# A nanobody against a DapH/DapD/GlmU-related protein

The surface covered by this nanobody ran from a short helix near the target's N terminus, over a loop bearing a tryptophan and a lysine, to a set of neighboring strands. The target was a DapH/DapD/GlmU-related protein from Pseudomonadota, possibly a single domain of it. All structures and binding effects described here were computed, not observed.

Target sequence: MLRRFGARVGAEAHVHPSVRIAIPWKLTLGAQCAVGDRAVLYALGPITVGTRATVSQGAHLCAGTHDLALQHRPLVKAPISIGADAWIAADAFIGPGVTVGTGAVVGARAVVTKDVAERWIVAGNPARPIRKMEK

Starting nanobody: QVQLQESGGGVVGPGGSLRLACAFSGRISGRDVDAWFRQTPGEERDFVAAIERDGSDPSYGDFVEGRFTITRDNAKNTVNLQMNFLKPEDTADYYCAAIQLLGGPLFKIYWGQGTQVTVSS

Co-folded model of the target and the binder:
Amino acid sequence: MLRRFGARVGAEAHVHPSVRIAIPWKLTLGAQCAVGDRAVLYALGPITVGTRATVSQGAHLCAGTHDLALQHRPLVKAPISIGADAWIAADAFIGPGVTVGTGAVVGARAVVTKDVAERWIVAGNPARPIRKMEK
Amino acid sequence: QVQLQESGGGVVGPGGSLRLACAFSGRISGRDVDAWFRQTPGEERDFVAAIERDGSDPSYGDFVEGRFTITRDNAKNTVNLQMNFLKPEDTADYYCAAIQLLGGPLFKIYWGQGTQVTVSS
């Protein structure tokens, strides 16, 4: 399905049928990644989800938005990159321009507006580093 | 209300060219993306090309292989698809679409009625 809308979808990627995708031709899903129930992939800027990464239910990857603070409301877009083996937990929000490093974990309902280093766990709104995972 | 009207379809031999146009009437608020899709009978629609309403950032389906060019004329409120080096597998109904971005994850898609392109020897 997604490939017919121009998305690049790797082998054994699993996308739940309830996932909402805007602008699929800017979306790349790596092999064996999973995108869960009711997730939203708003690919106004390009979105890349790495190999074996998980985007859990209700998570939002929002690669664009209008700047509501300004009267003219200009469109803000910037890419999102989710590293291989990263885990975006339930209902988390990833904002435009964010890179989530390989093996990183974004906690449930976290609001991430800045990059997440490899193998780090972040949580909260705004998200803050909690700890680095052991290799 | 928003209406989309395609034109420019027809019959052409392999290697030929056609130029599709999509005229928009009505007003679509917000920043939009315009696109072309195609559909063969019994199959789902395939992405062909897209362009932002400021004429920037064109995107193409992999099967296009550099043969098509999408452009936008904001003064005439039209989006065009120049199709060169047509192959029999390009035979399809071609649909234009306008994508209205409503803020955050909200969006709406407006579809045209389609125009037939037939590539035959």

Numbering is sequential along each chain, with no antibody scheme applied. In the starting model, the binder's Val33, Phe37, Phe47, Ala50, Ser59 and Ile99 surrounded target Trp25. Its Glu43 and Asp46 formed salt bridges with target Arg4, and its Glu52 and Asp57 with target Lys26 and Lys77. CDR3 lay along the target's strands near Tyr42.

Every replacement below was made in the binder and compared with the current lead, initially the starting nanobody.

## The Trp25 loop and its neighbors

The predicted affinity conferred by p.Ala50Val in CDR2, with p.Ile99Val and p.Pro105Glu in CDR3, trailed that of the current lead. Binder Ala50 and Ile99 had packed against target Trp25, while Pro105 had grazed target Arg20, Val40 and Tyr42. The new design had no reliable pose. Reshaping two neighbors of the tryptophan may have spoiled its fit, but the added charge could also have been responsible.

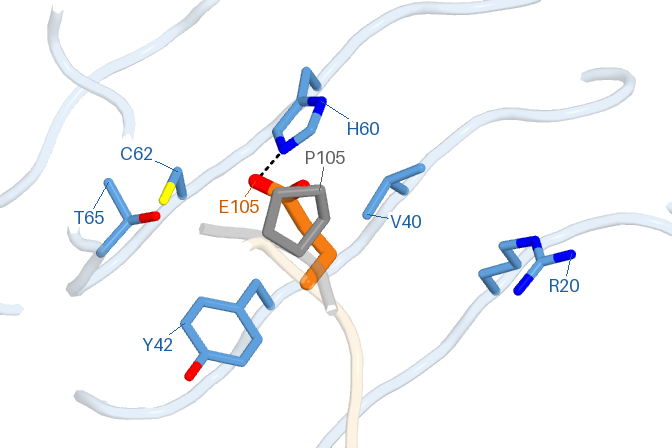
The site of p.Pro105Glu near target Arg20, Val40 and Tyr42, with the old side chain in gray, the new one in orange and target residues in blue. Here and below, any dashes link polar atoms that lie close in one sampled model; the text goes by what most predictions agree on, which may be fewer bonds.

The thing to know about p.Ala35Leu, in CDR1, is that it weakened the modelled interaction. Binder Ala35 had only brushed target Trp25, and with leucine the binder could no longer be placed with confidence. Since this was the sole replacement, the position probably had little room for a large branched side chain.

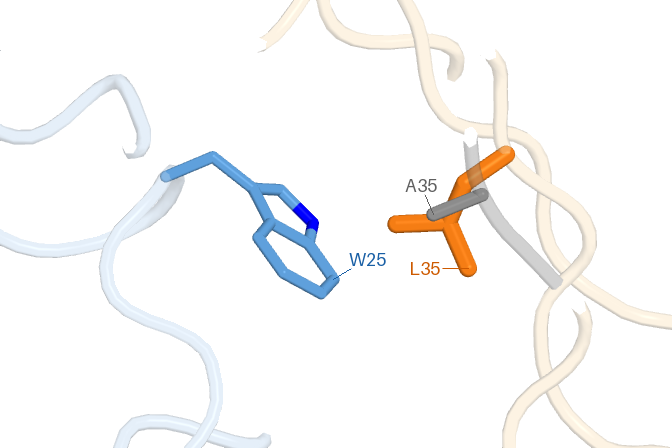
The p.Ala35Leu replacement beside target Trp25.

The design combining p.Glu52Trp in CDR2 and p.Gly104Leu in CDR3 was flagged as probably tighter in the predictions, and became the current lead. Binder residue 52 gave up its salt bridges to target Lys26 and Lys77 and instead packed on Leu44, Leu75 and Lys77. Binder residue 104 traded a backbone hydrogen bond to target Tyr42 for packing on Tyr42 and Cys62. Both replacements covered nonpolar surface, which can be worth more than solvent-exposed ion pairs, though their shares of the gain were not separated.

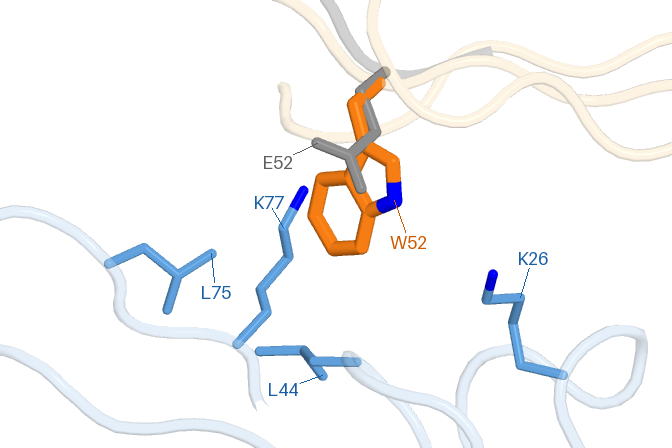
The p.Glu52Trp replacement among target Lys26, Leu44, Leu75 and Lys77.

For p.Ala50Ser in CDR2 with p.Gly103Ala in CDR3, the computed effect on binding was unfavorable. Binder Ser50 still packed on target Trp25 and added a hydrogen bond to it, but binder Val33 lost contact with that ring. Binder Ala103 did not keep glycine's faint contact with target Tyr42. The hydrogen bond may not have repaid the cost of burying a hydroxyl, or the loop may have needed glycine's flexibility.

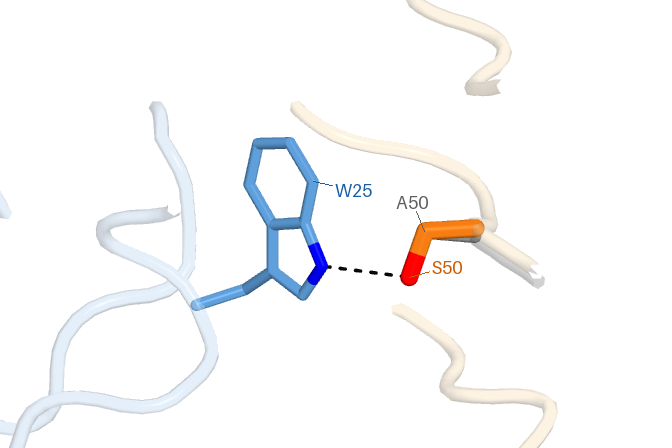
The p.Ala50Ser replacement next to target Trp25.

## CDR3 and the strand surface

Swapping in p.Leu104Met and p.Pro105Phe, both in CDR3, left the nanobody a roughly equal binder by prediction, so the lead was kept. Binder Met104 held target Tyr42 but not Cys62, and Phe105 packed on target Val40 as proline had. Elsewhere, the binder's CDR2 gained hydrogen bonds to target Lys26, while packing on target Ile23 and Leu44 was lost. These shifts may have cancelled out.

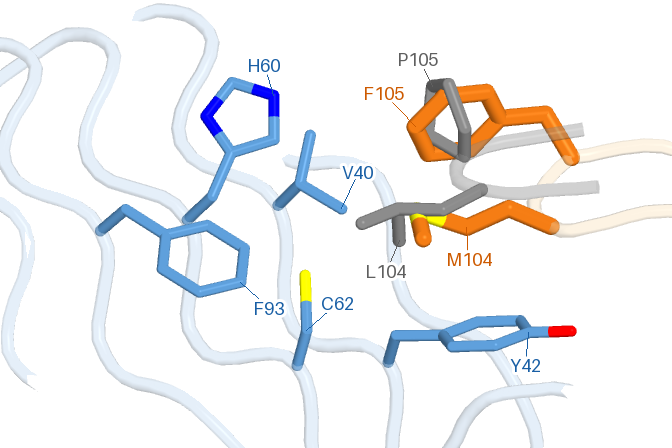
The p.Leu104Met and p.Pro105Phe replacements with target Val40, Tyr42, His60, Cys62 and Phe93.

What p.Val33Met in CDR1, p.Ala50Leu in CDR2 and p.Gly103Trp in CDR3 did to predicted binding was weaken it severely. Binder Val33 and Ala50 had rested on target Trp25, and Gly103 had lain at the edge of target Tyr42. All three grew, and no dependable pose emerged. Crowding was a plausible cause, but could not be traced to any one position.

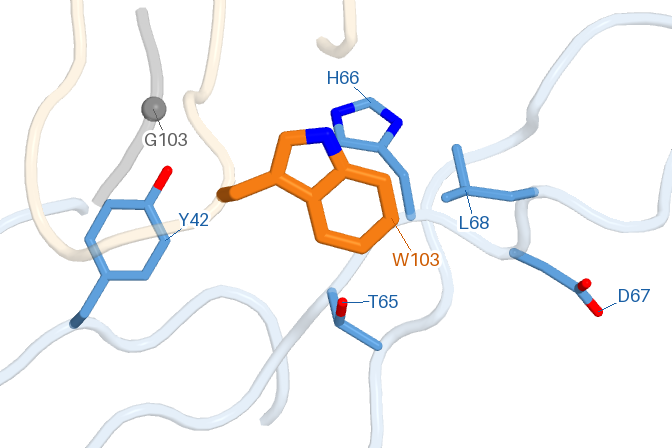
The site of p.Gly103Trp near target Tyr42, Thr65, His66, Asp67 and Leu68.

## CDR1 and the edges of the site

The modelled affinity conferred by p.Val33Pro in CDR1 and p.Leu106Tyr in CDR3 about equalled that of the current lead, which stayed in place. Binder Pro33 kept valine's packing on target Trp25 and reached Ile23 as well, but binder Ile99 let go of Ile23. Binder Tyr106 made no lasting contact, where leucine had skimmed target Arg20 and Tyr42. One compact nonpolar residue apparently served as well as another at position 33.

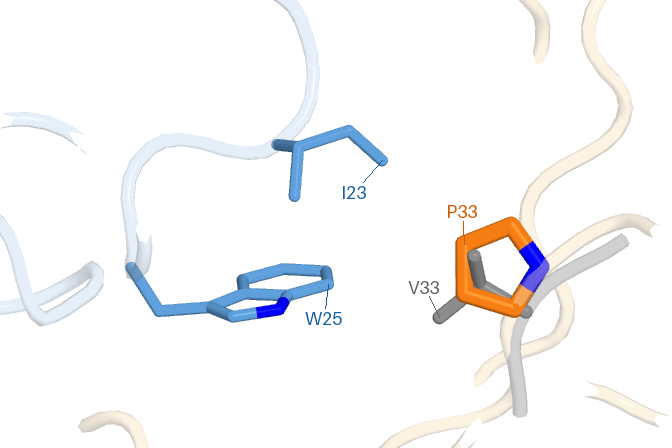
The p.Val33Pro replacement beside target Ile23 and Trp25.

The thing to know about p.Asp32Val and p.Val33Glu in CDR1, with p.Leu106Arg in CDR3, is that they strengthened the predicted interaction, and all were carried forward. Binder Val32 packed on target Leu75, a nonpolar partner that aspartate had hardly reached. Binder Glu33 preserved the packing on target Trp25, hydrogen-bonded to it and took over the salt bridge to target Lys26 from binder Asp57. Binder Arg106 had no stable partner. The contacts pointed to the CDR1 pair as the likelier source of the gain, though neither was tested alone.

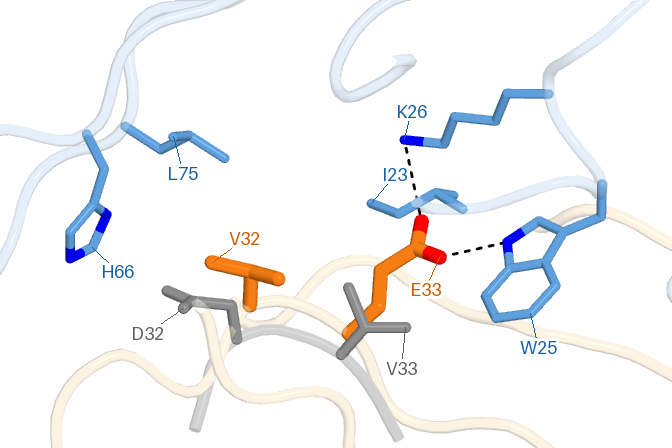
The p.Val33Glu and p.Asp32Val replacements with target Ile23, Trp25, Lys26, His66 and Leu75.

The pairing of p.Ser29Asn in CDR1 and p.Pro105Ser in CDR3 was flagged as probably indistinguishable from the current lead in computed binding, and was not adopted. Binder residue 29 stayed clear of the target in both forms. Binder Ser105 packed on target Arg20 and Val40 just as proline had, suggesting that the ring was not essential there.

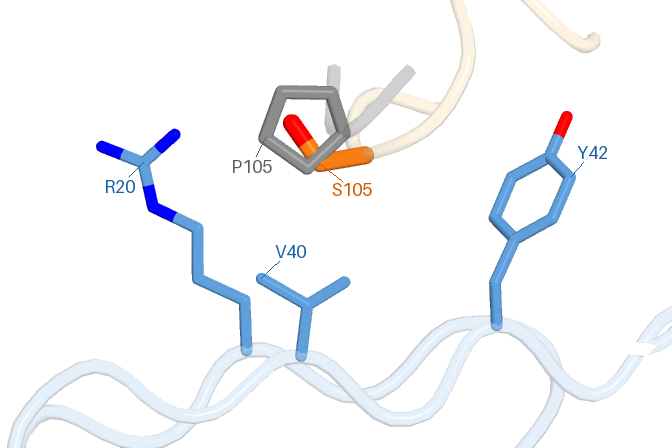
The p.Pro105Ser replacement near target Arg20, Val40 and Tyr42.

## CDR2, the lysines and the CDR3 flanks

For p.Trp52Tyr with p.Asp57Gln, both in CDR2, the predicted effect was unfavorable. Binder Tyr52 packed on target Lys26 and Lys77 and hydrogen-bonded to the backbone of Leu44, but lost tryptophan's packing on Leu44 and Leu75. Neutral binder Gln57 gave up the salt bridge to target Lys77 and only brushed Lys26 and Pro46. Because binder Asp54 picked up that bridge, reduced coverage of the leucines may have been the greater loss.

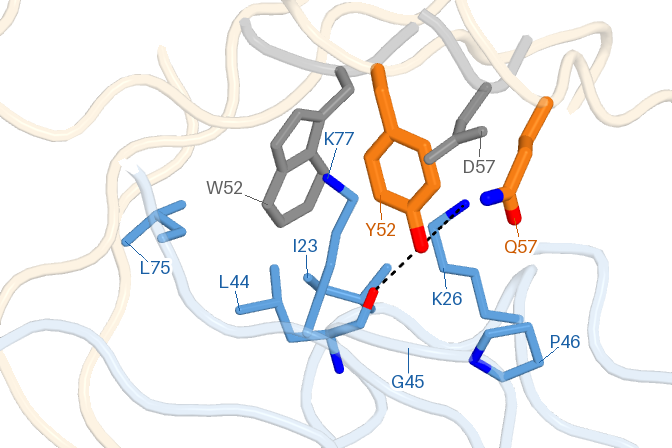
The p.Trp52Tyr and p.Asp57Gln replacements with target Lys26, Leu44, Pro46, Leu75 and Lys77.

Swapping in p.Leu102Gly and p.Phe107Val, both in CDR3, made the nanobody a stronger predicted binder, and this design became the current lead. Binder residue 102 had no persistent contact before or after, and Val107 only grazed target Ala22, on which phenylalanine had packed. Binder Val32 gained packing on target Leu44. The contacts did not really explain the improvement, although smaller side chains may have let the loop settle more easily.

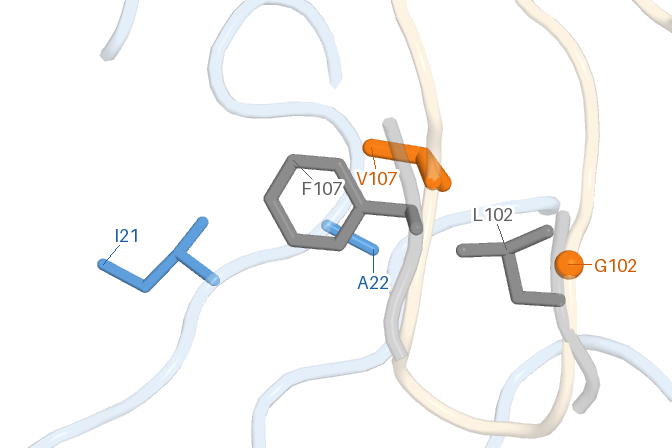
The p.Phe107Val and p.Leu102Gly replacements with target Ile21 and Ala22.

What p.Ala50Leu and p.Asp57Ile, both in CDR2, did to computed binding was weaken it greatly. Binder Ala50 had packed on target Trp25 and Asp57 had paired with target Lys77, but the variant had no credible pose. Isoleucine could not supply that salt bridge. This was also another setback involving a larger residue 50, consistent with tight space beside the tryptophan.

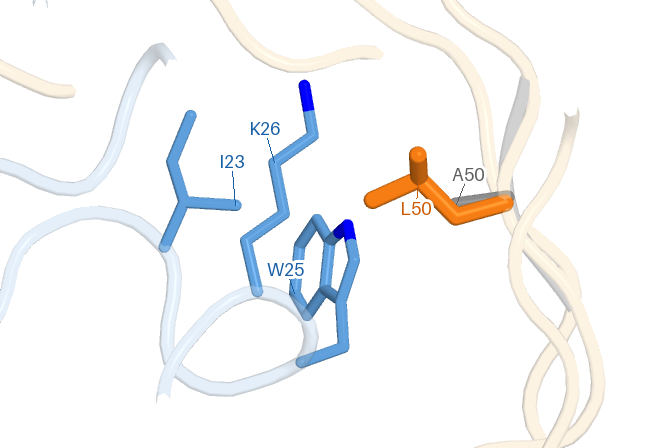
The p.Ala50Leu replacement, laid onto the earlier design's pose, with target Ile23, Trp25 and Lys26.

The expected affinity conferred by p.Trp52Glu in CDR2 and p.Pro105Val in CDR3 fell short of the current lead's. Binder Glu52 recovered its original salt bridges to target Lys26 and Lys77 at the cost of the packing on Leu44, Leu75 and Lys77, and binder Asp57 lost its own bridge. Binder Val105 kept target Val40 and exchanged Arg20 for Tyr42, which binder Leu104 released. The result again suggested that a broad ring suited position 52 better than a charge.

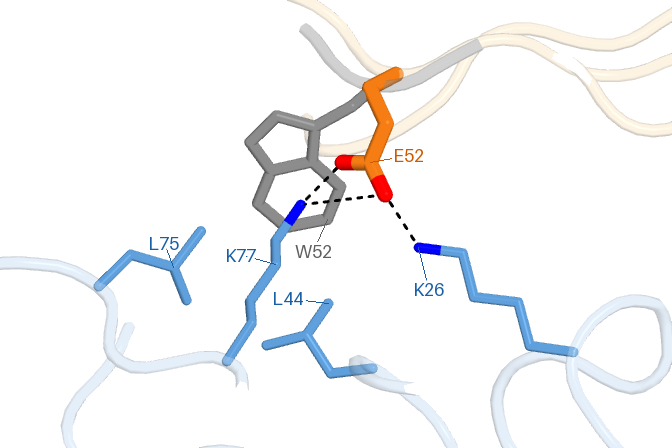
The p.Trp52Glu replacement among target Lys26, Leu44, Leu75 and Lys77.

## Where Trp25 meets Lys26

The thing to know about p.Glu33Trp in CDR1 and p.Pro105Ala in CDR3 is that they weakened the predicted interaction. Binder Trp33 packed on target Ile23, Trp25 and Lys26, but made neither glutamate's hydrogen bond nor its salt bridge. Binder Phe37 lost target Trp25, and binder Val32 and Leu101 lost target Leu44. Binder Ala105 kept target Arg20 but not Val40. The bulky ring may have displaced its neighbors while giving up well-matched polar contacts.

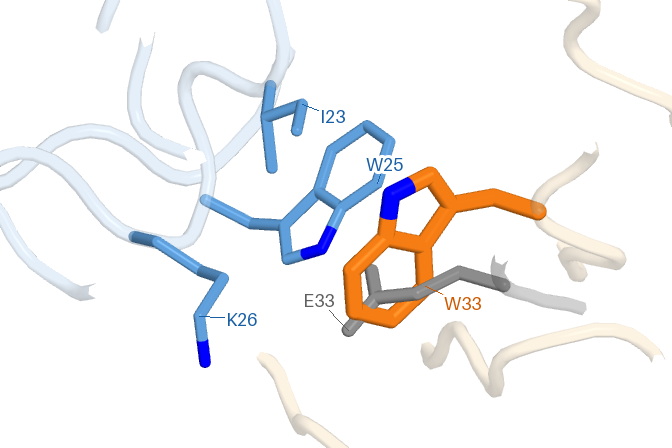
The p.Glu33Trp replacement beside target Ile23, Trp25 and Lys26.

The design with p.Glu33Arg in CDR1, plus p.Arg53Leu and p.Pro58Thr in CDR2, was flagged as probably far looser in the predictions. No trustworthy pose remained. Binder Glu33 had engaged target Trp25 and Lys26, Arg53 had packed on target Leu75, and Pro58 had made no regular contact. A positive charge facing target Lys26 was the obvious suspect, though the CDR2 replacements may have contributed.

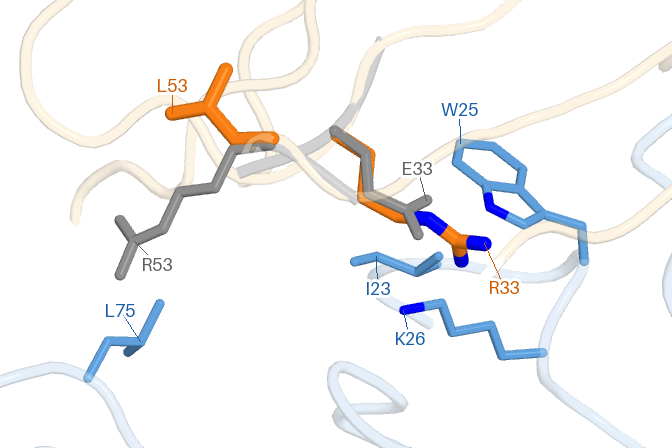
The p.Glu33Arg and p.Arg53Leu replacements, laid onto the earlier design's pose, with target Ile23, Trp25, Lys26 and Leu75.

## The patch around Tyr42

For p.Leu104Phe, in CDR3, the modelled effect was favorable, and the design became the current lead. In the preceding lead, binder Leu104 had packed on target Tyr42 alone, whereas phenylalanine spanned Val40, Tyr42, His60 and Cys62. As the only replacement, it earned the credit, despite lost packing of binder Val32 on target Leu44 and binder Leu101 on target Tyr42. A flat ring probably covered these strands better than a branched chain.

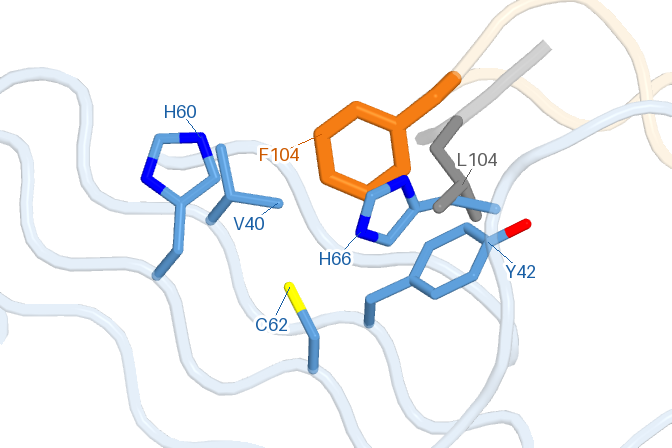
The p.Leu104Phe replacement with target Val40, Tyr42, His60, Cys62 and His66.

Swapping in p.Trp52Asp in CDR2 and p.Leu101Glu in CDR3 left a weaker predicted binder. Binder Asp52 replaced packing on target Leu75 and Lys77 with salt bridges to Lys26 and Lys77, while binder Asp57 lost its bridge. Binder Glu101 still packed on target Leu44 and added hydrogen bonds to Tyr42 and His66. The new polar contacts apparently did not repay the loss of tryptophan and the cost of stripping water from the added charges.

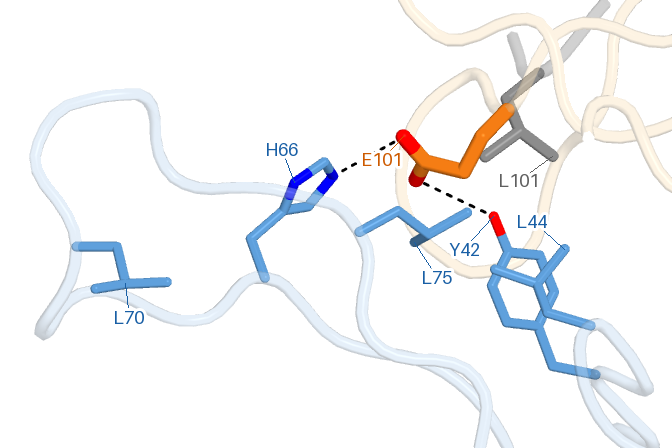
The p.Leu101Glu replacement with target Tyr42, Leu44, His66, Leu70 and Leu75.

What p.Leu101Pro and p.Phe104Trp, both in CDR3, did to predicted binding was weaken it sharply. Binder Pro101 lost leucine's packing on target Leu44 and only skimmed Tyr42. Binder Trp104 touched the same target residues as phenylalanine had. That made proline, which also restricts the backbone, the likelier cause, although a poorer fit for tryptophan was not excluded.

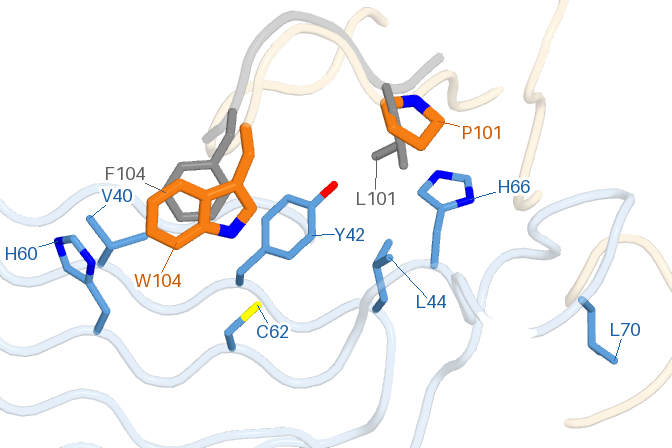
The p.Phe104Trp and p.Leu101Pro replacements with target Val40, Tyr42, Leu44, His60 and Cys62.

## What the target wants

The best design overall was the lead established by p.Leu104Phe. It differed from the start by p.Asp32Val, p.Val33Glu, p.Glu52Trp, p.Leu102Gly, p.Gly104Phe, p.Leu106Arg and p.Phe107Val. Its predicted binding was far better, and its interface was modelled with confidence.

Final nanobody: QVQLQESGGGVVGPGGSLRLACAFSGRISGRVEDAWFRQTPGEERDFVAAIWRDGSDPSYGDFVEGRFTITRDNAKNTVNLQMNFLKPEDTADYYCAAIQLGGFPRVKIYWGQGTQVTVSS

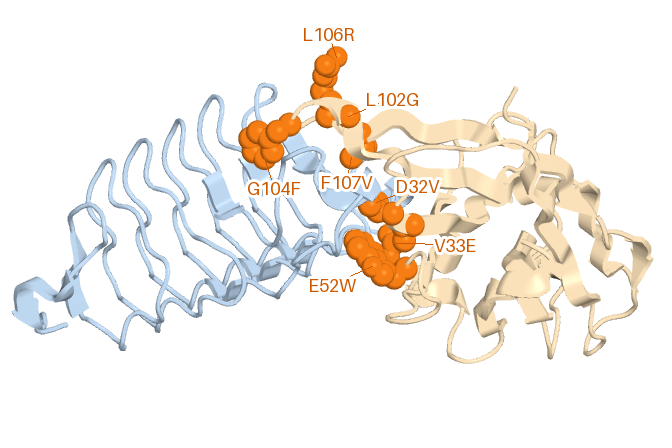
The whole final complex, with the target in pale blue, the binder in pale orange and side chains that differ from the start as orange spheres.

The predictions favored a close nonpolar enclosure for target Trp25, built from binder Phe37, Phe47, Ala50 and Ile99, with position 35 kept small. At its edge they favored binder Glu33, which engaged both that tryptophan and target Lys26. Binder Asp57 paired with target Lys77. In the binder's framework, Glu43 and Asp46 paired with target Arg4 and Asp62 with target Arg8, though these acids were never varied.

Elsewhere the models favored nonpolar cover: binder Trp52 on target Leu75 and Lys77, Val32 on target Leu75, Leu101 on target Leu44, and Phe104 across target Val40, Tyr42, His60 and Cys62. Binder positions 29 and 106 appeared tolerant, 105 accepted serine or phenylalanine, and the best design had smaller residues at 102 and 107.

The predictions argued against leucine at binder position 35. Less certainly, because the replacements came in combinations, they also argued against anything larger than alanine at 50 or glycine at 103, tryptophan or arginine at 33, proline at 101, and giving up Trp52 for an acid merely to gain salt bridges.